# Nanobody recognition of a Streptomyces SLOG family protein

The target is a SLOG family protein from Streptomyces.

Target sequence: MRVIATGSRKWANALAVYDALWDVYQKQHAFHLVHGACATGADALAAQWFRVAGQYLGCTVETFPANWAGRGKAAGPERNRRMVNAGADLVLPFPLPEGTGTQMTMQYAKEMGIKVRVIEP

Starting nanobody, numbered sequentially along the chain: QVQLVESGGGLVQAGGSLRLSCAASGISISTYLMAWYRQDPGKQRALVARIWSDGSTNYDDSVKGRFTISRDNAKNTVHLQMNSLKPEDTAVYYCNAVNLRRLIWYWGQGTQVTVSS

Here is the predicted structure of the unmutated complex.
């Protein structure tokens, strides 16, 4: 099972990220976690969960870093499209009201027919 | 100081039963993910059974139908009822507790189970 965690770089509620990932594990057992490898926010919290828990539970991880040097401000949206285009069984978005990147990724995932379970702050 | 203390292991004939107990102190297990793992000689620890705080359970395929995990939050204990024991069930069995929100793992010291043919 492939699960995309995507969200704001300003997302601070670690418990919401951990609770969402634990819930997936409780229902599906080991899964393949996919995220954008940002150093902050939802990506960093998902990476923390994987490092301390998921890897010892048989989970795997794949990352889609943005090419900031090659694409500038378009790097985030380009990376998010690549991530969704690689396919997923579930998208777990962690949006904040002022951000647009996570909202665009949610919309694209819905257009691709992927299940989306939005996590509120 | 958190402690998990296993008991109930020992020597038993194939086809027999044992009941393992895990007594927790320093935590209330009511909000913890509790599990039993086993370690065969020279191998890594492997999951045997898991019980979530909501009471749902998971079992390794090799023990389904023979083993039952249960929790007693009031007594702060977890149990593993082991029926229809086989020689391949011989291992050290460890109690495990996980705080899901703090991402902290606790382990007991283990109890030996030996099943003779």
């Amino acid at each position: 099972m492939r699960v995309i965690a995507t969200g704001s770089r300003k997302w601070a509620n670690a418990l919401a990220v951990y609770d969402a990932l634990w819930d997936v594990y409780q229902k599906q057992h080991a899964f393949h976690l996919v995220h954008g490898a940002c150093a902050t926010g939802a990506d960093a919290l998902a990476a923390q969960w994987f490092r301390v828990a998921g890897q010892y539970l048989g989970c795997t991880v794949e990352t889609f870093p943005a090419n900031w040097a090659g694409r500038g401000k378009a790097a985030g949206p380009e990376r998010n499209r690549r991530m969704v285009n690689a396919g997923a069984d579930l998208v777990l978005p962690f949006p904040l009201p002022e951000g647009t990147g996570t909202q665009m990724t949610m919309q694209y995932a819905k257009e691709m027919g992927i299940k989306v379970r939005v996590i509120e702050p | 100081q958190v402690q998990l203390v296993e008991s109930g292991g020992g020597l038993v004939q194939a086809g027999g039963s044992l009941r393992l107990s895990c007594a927790a102190s320093g935590i209330s297990i009511s909000t913890y993910l509790m599990a039993w793992y086993r370690q065969d000689p020279g191998k890594q620890r492997a999951l045997v059974a898991r019980i979530w705080s909501d009471g749902s359970t998971n079992y390794d395929d090799s023990v389904k139908g023979r083993f039952t995990i249960s929790r007693d939050n009031a007594k702060n204990t977890v149990h593993l009822q082991m029926n229809s024991l086989k020689p391949e069930d011989t291992a050290v069995y460890y109690c495990n507790a996980v705080n899901l929100r703090r991402l902290i793992w606790y382990w007991g010291q283990g109890t030996q189970v030996t099943v003779s043919s």

All structures and binding changes described here are computational predictions, not laboratory measurements.

## Round 1: L103Q and W105I

The CDR3 substitutions L103Q and W105I sharply reduce predicted binding. In the starting nanobody, Leu103 nestles against target Tyr18, Trp22, Gln48, Trp49 and Val52. Binder Trp105 covers target Ala53, Tyr56 and Leu57 and hydrogen-bonds to the Val52 backbone. The variant cannot be placed reliably, but glutamine probably suits this largely nonpolar helical surface poorly, and an isoleucine side chain cannot donate that bond. The start remains the working design.

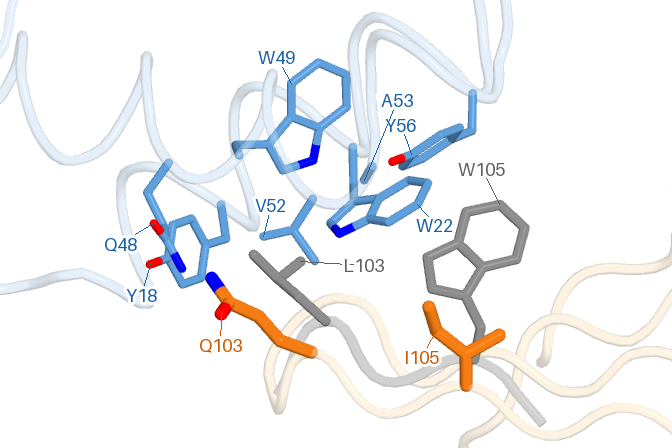
L103Q and W105I laid onto the earlier pose, with old side chains gray, new ones orange and target residues, including Trp22, Trp49 and Tyr56, blue. Dashes in these pictures mark polar contacts in a single prediction; the text counts only contacts that most of the models share.

## Round 2: R50H and N58S

With R50H and N58S in CDR2, predicted binding is improved. Binder His50 contacts and hydrogen-bonds to target Tyr25 as arginine did, while Ser58, like asparagine, only grazes target His29. These similar contacts do not explain the gain. Both substitutions enter the working design.

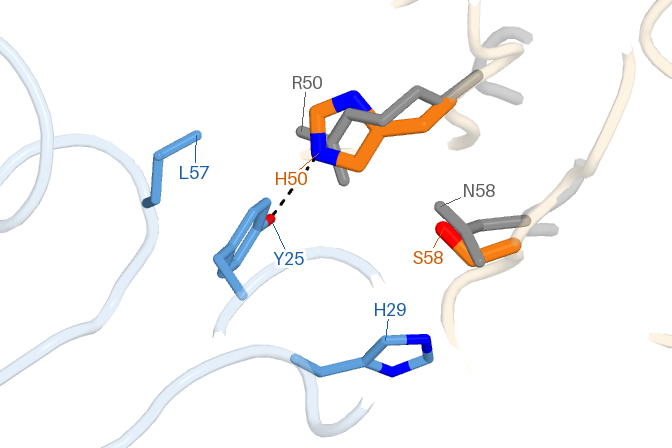
R50H and N58S with target Tyr25, His29 and Leu57.

## Round 3: L103R and W105Y

The variant carrying L103R and W105Y greatly underperforms the working design in silico. The nanobody adopts a different pose: its Arg103 forms salt bridges with target Asp19 and Asp23, and its Tyr105 meets target Leu15 and Asp19. These new partners apparently cannot replace the nonpolar contacts around target Val52, where a charge would be costly to bury.

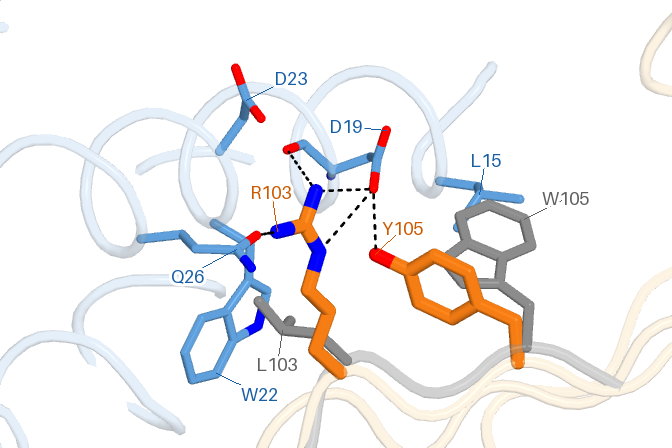
L103R and W105Y near target Asp19, Trp22 and Asp23, with the old binder laid onto the new pose.

## Round 4: S58N and W105E

Combining S58N with W105E leaves predicted binding much reduced, and no dependable complex emerges. Binder position 58 merely regains its starting residue, so suspicion falls on Glu105, which offers a carboxylate where tryptophan covered nonpolar side chains and donated a hydrogen bond.

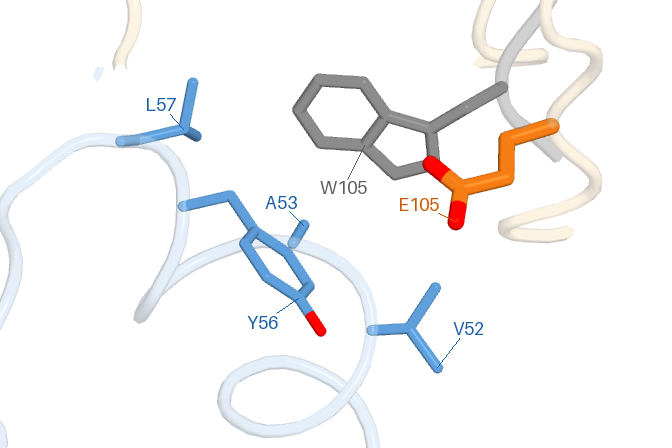
W105E with target Val52, Ala53, Tyr56 and Leu57.

## Round 5: S56R and S58A

S56R and S58A together cause a large reduction in predicted binding. In CDR2, Ser56 hydrogen-bonds to target Gln26, whereas arginine rests against it without that bond. Binder Ala58, like serine, hardly reaches target His29. The lost bond is a plausible cause, although the pair is not separated.

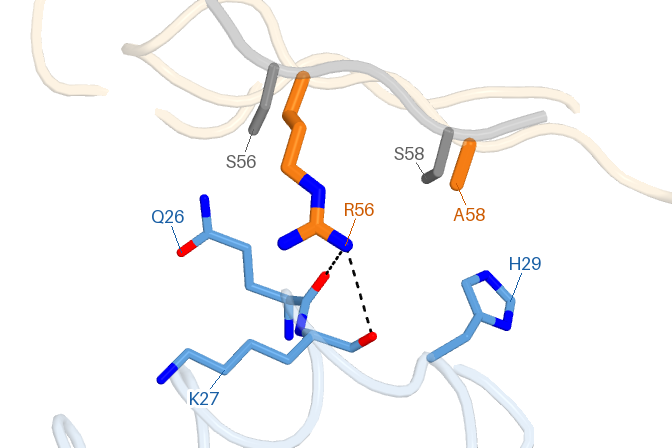
S56R and S58A with target Gln26, Lys27 and His29.

## Round 6: L33N and D54E

Predicted binding falls steeply with L33N and D54E. In the working design, CDR1 Leu33 brushes target Trp22, and CDR2 Asp54 hydrogen-bonds to target Gln26. The variant's placement is uncertain. Glutamate may be too long to preserve the bond, or asparagine too polar beside the aromatic ring.

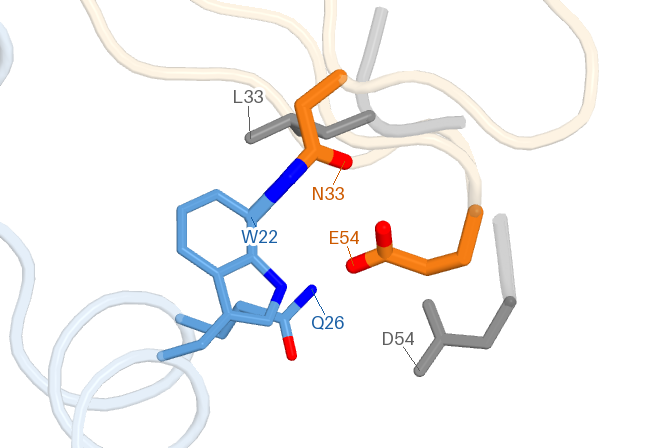
L33N and D54E with target Trp22 and Gln26.

## Round 7: S56R and L100I

Pairing S56R with L100I strongly reduces predicted binding. In CDR3, Ile100 keeps leucine's packing and backbone hydrogen bond with target Trp22. Target Gln26, however, loses its bonds to binder positions 54 and 56, which may account for the decline. Binder Leu33 now presses against target Trp22 and binder Tyr37 bonds to the backbone of target Tyr56, without making up the loss.

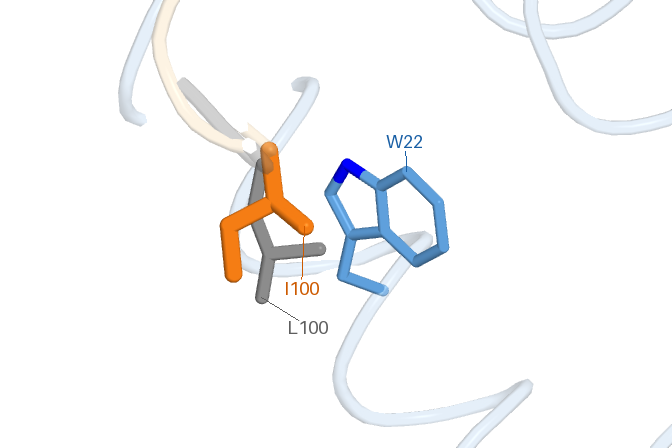
L100I with target Trp22.

## Round 8: S58Y and R101K

The nanobody bearing S58Y and R101K outperforms the working design in silico. Its Tyr58 lies against and hydrogen-bonds to target His29, a loop residue that serine scarcely reached. In CDR3, Lys101 keeps the contact with target Leu15 but gives up arginine's salt bridge to target Asp19. The added loop contact could explain the gain, though neither substitution is tested alone. Both are carried forward.

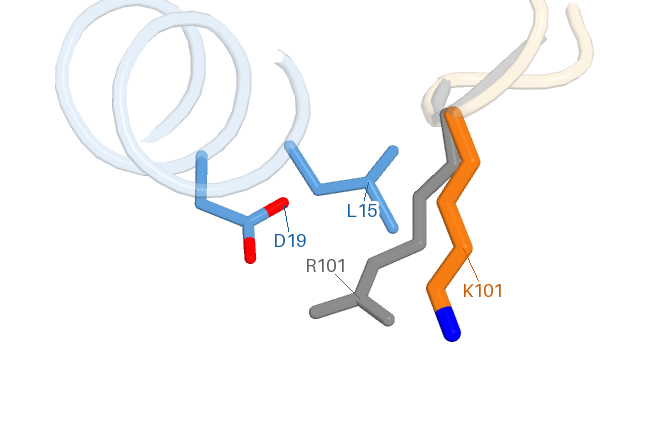
R101K with target Leu15 and Asp19.

## Round 9: S56G and L100Y

After S56G and L100Y, predicted binding is greatly reduced. Binder Gly56 lacks the hydroxyl that bonded to target Gln26. Binder Tyr100 retains the packing and backbone bond with target Trp22, which binder Leu33 now also engages. Both the missing hydroxyl and the bulkier ring may contribute.

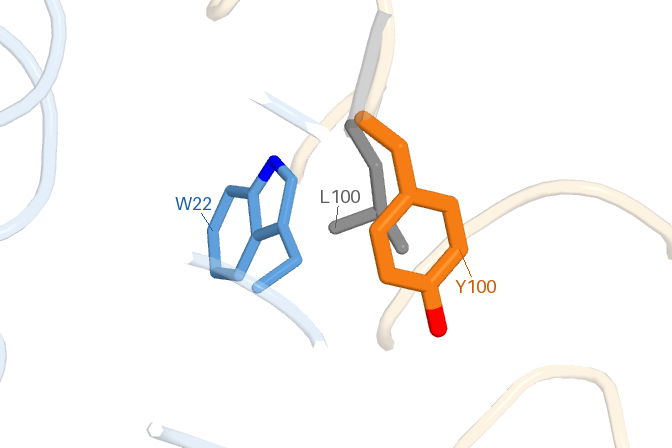
L100Y with target Trp22.

## Round 10: W52Y and Y58N

W52Y with Y58N underperforms by a wide margin in silico, and the complex is not modelled with confidence. In the working design, CDR2 Trp52 spans Trp22, Tyr25 and Gln26 on a target helix. Tyrosine probably covers less of that surface, while binder Asn58 likely forfeits the hold on target His29.

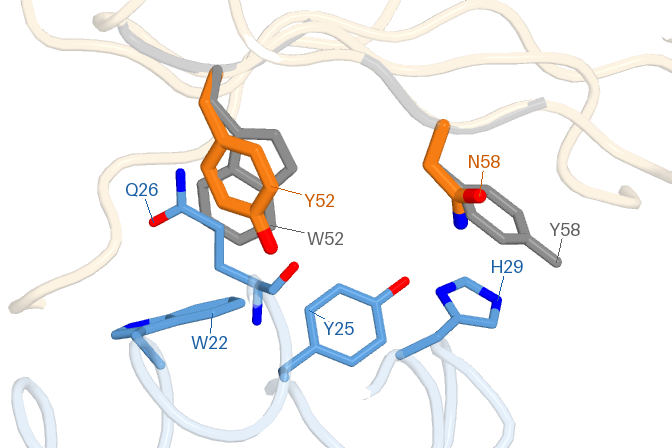
W52Y and Y58N laid onto the earlier pose, with target Trp22, Tyr25, Gln26 and His29.

## Round 11: L33F and W52L

Introducing L33F and W52L severely reduces predicted binding, leaving no trustworthy arrangement to inspect. Binder Leu52 remains nonpolar but lacks tryptophan's broad face, suggesting that hydrophobicity alone is insufficient there. Binder Phe33 could also crowd target Trp22, which leucine only skimmed.

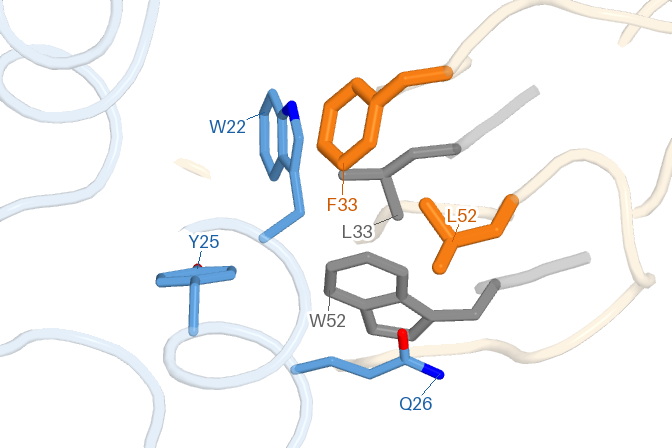
L33F and W52L with target Trp22, Tyr25 and Gln26.

## Round 12: W52T and K101F

W52T and K101F bring a large drop in predicted binding, and the variant's contacts cannot be assigned. Threonine is presumably too small to replace binder Trp52 across the target helix. Exchanging binder Lys101 for a rigid ring near target Leu15 may carry its own cost.

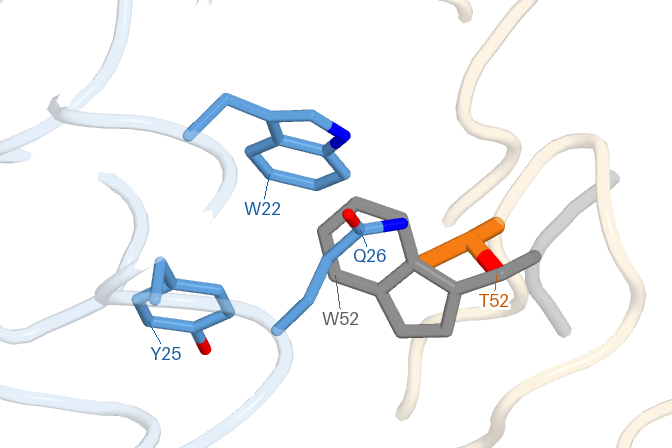
W52T with target Trp22, Tyr25 and Gln26.

## Round 13: S56G and Y58W

With S56G and Y58W, predicted binding is reduced. Binder Gly56 makes no lasting target contact, and binder Trp58 leans on target His29 without tyrosine's hydrogen bond. Binder His50 also loses its bond to target Tyr25. A larger ring seems a poor substitute for these polar links.

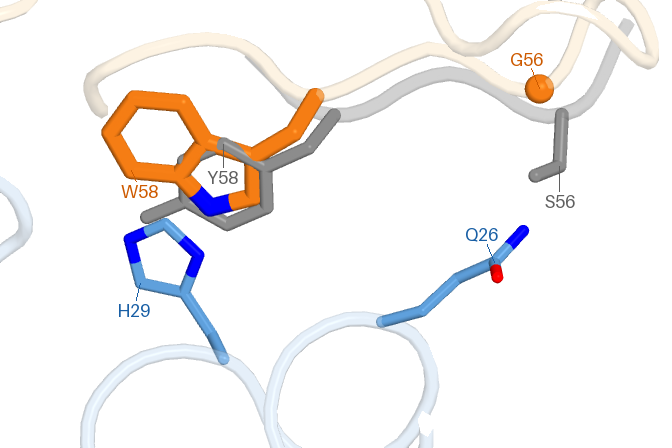
S56G and Y58W with target Gln26 and His29.

## Round 14: L100V and L103I

The conservative pair L100V and L103I underperforms in silico. Binder Val100 preserves both interactions with target Trp22, and binder Leu33 gains contact with that residue. Binder Ile103 stays against target Tyr18, Trp49 and Val52 but trades Trp22 for Ala53. Side chains that branch nearer the backbone may fit around target Trp22 less well than leucine.

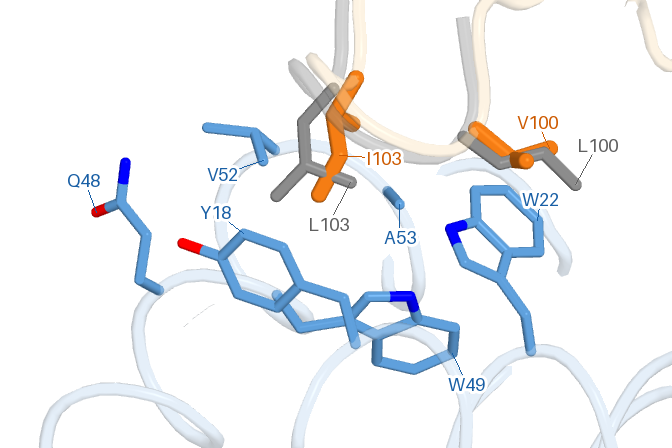
L100V and L103I with target Tyr18, Trp22, Trp49, Val52 and Ala53.

## Round 15: L100F and W105D

Predicted binding is heavily reduced by L100F and W105D, and no credible pose results. Aspartate can reproduce neither binder Trp105's nonpolar coverage nor its bond to the backbone of target Val52, echoing round 4. Binder Phe100 may add strain beside target Trp22.

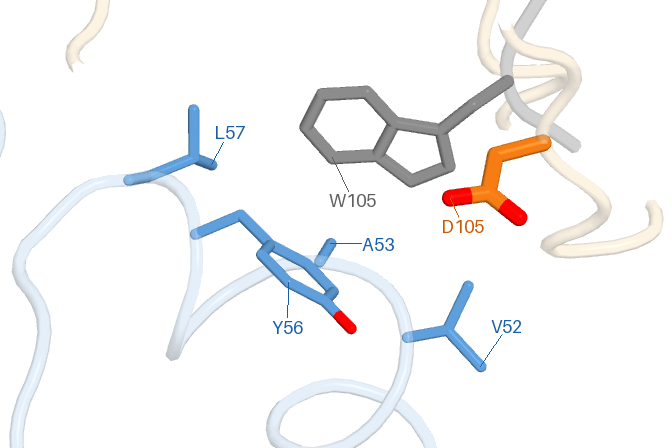
W105D with target Val52, Ala53, Tyr56 and Leu57.

## Round 16: Y58W and L100A

The combination of Y58W and L100A falls far short of the working design in silico. Binder Trp58 again touches target His29 without a hydrogen bond. Binder Ala100 keeps its contact and backbone bond with target Trp22, against which binder Leu33 now packs. The steeper decline than in round 13 hints that leucine's bulk matters at position 100.

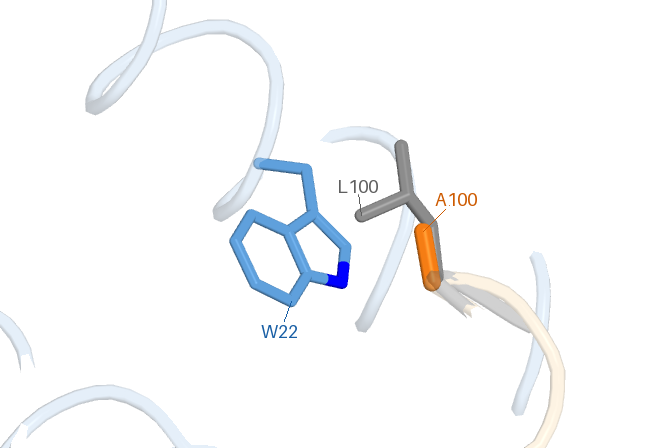
L100A with target Trp22.

## Round 17: Y58Q and K101I

Y58Q and K101I markedly reduce predicted binding. Binder Gln58 still contacts target His29, but hydrogen-bonds instead to the backbone of target Tyr25 and Gln26. Binder Ile101 meets target Leu15 as lysine did. Losing the aromatic ring, its hydrogen bond or lysine's charge may outweigh the new bonds.

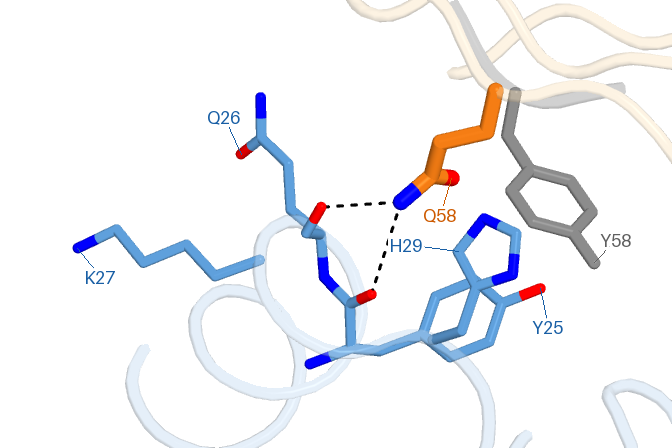
Y58Q with target Tyr25, Gln26, Lys27 and His29.

## What the predictions favor

The best design overall is that of round 8, which outperforms the start in silico and differs from it by R50H, N58Y and R101K.

Final sequence: QVQLVESGGGLVQAGGSLRLSCAASGISISTYLMAWYRQDPGKQRALVAHIWSDGSTYYDDSVKGRFTISRDNAKNTVHLQMNSLKPEDTAVYYCNAVNLKRLIWYWGQGTQVTVSS

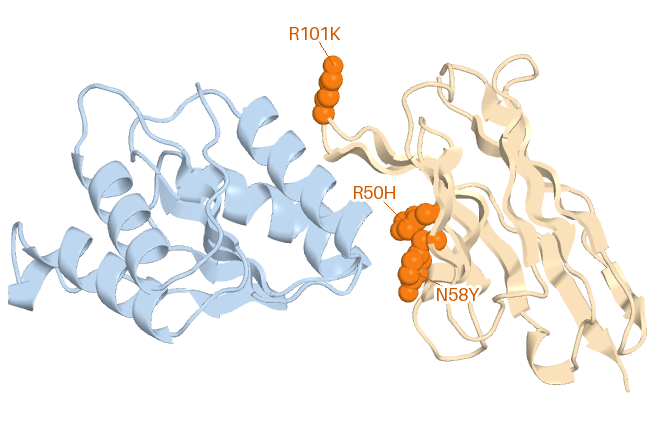
The final complex, with the target pale blue, the binder pale orange and side chains that differ from the start as orange spheres.

Because substitutions come in pairs, preferences at single positions are inferences. In CDR3, the predictions favor closely fitting nonpolar side chains: Val98 and Leu100 against target Trp22, Leu103 among the target's aromatic rings, and Trp105 covering target Ala53, Tyr56 and Leu57 while bonding to the Val52 backbone. Binder Lys101 is accommodated beside target Leu15 without a salt bridge.

In CDR2, they favor the broad ring of Trp52 surrounded by hydrogen-bonding groups: His50 for target Tyr25, the short Asp54 and Ser56 for target Gln26, and Tyr58 for target His29.

They disfavor polar or charged replacements at binder positions 103 and 105, shrinking either interface tryptophan, reshaping Leu100 or Leu103, and giving up the hydrogen bonds to target Gln26 and His29.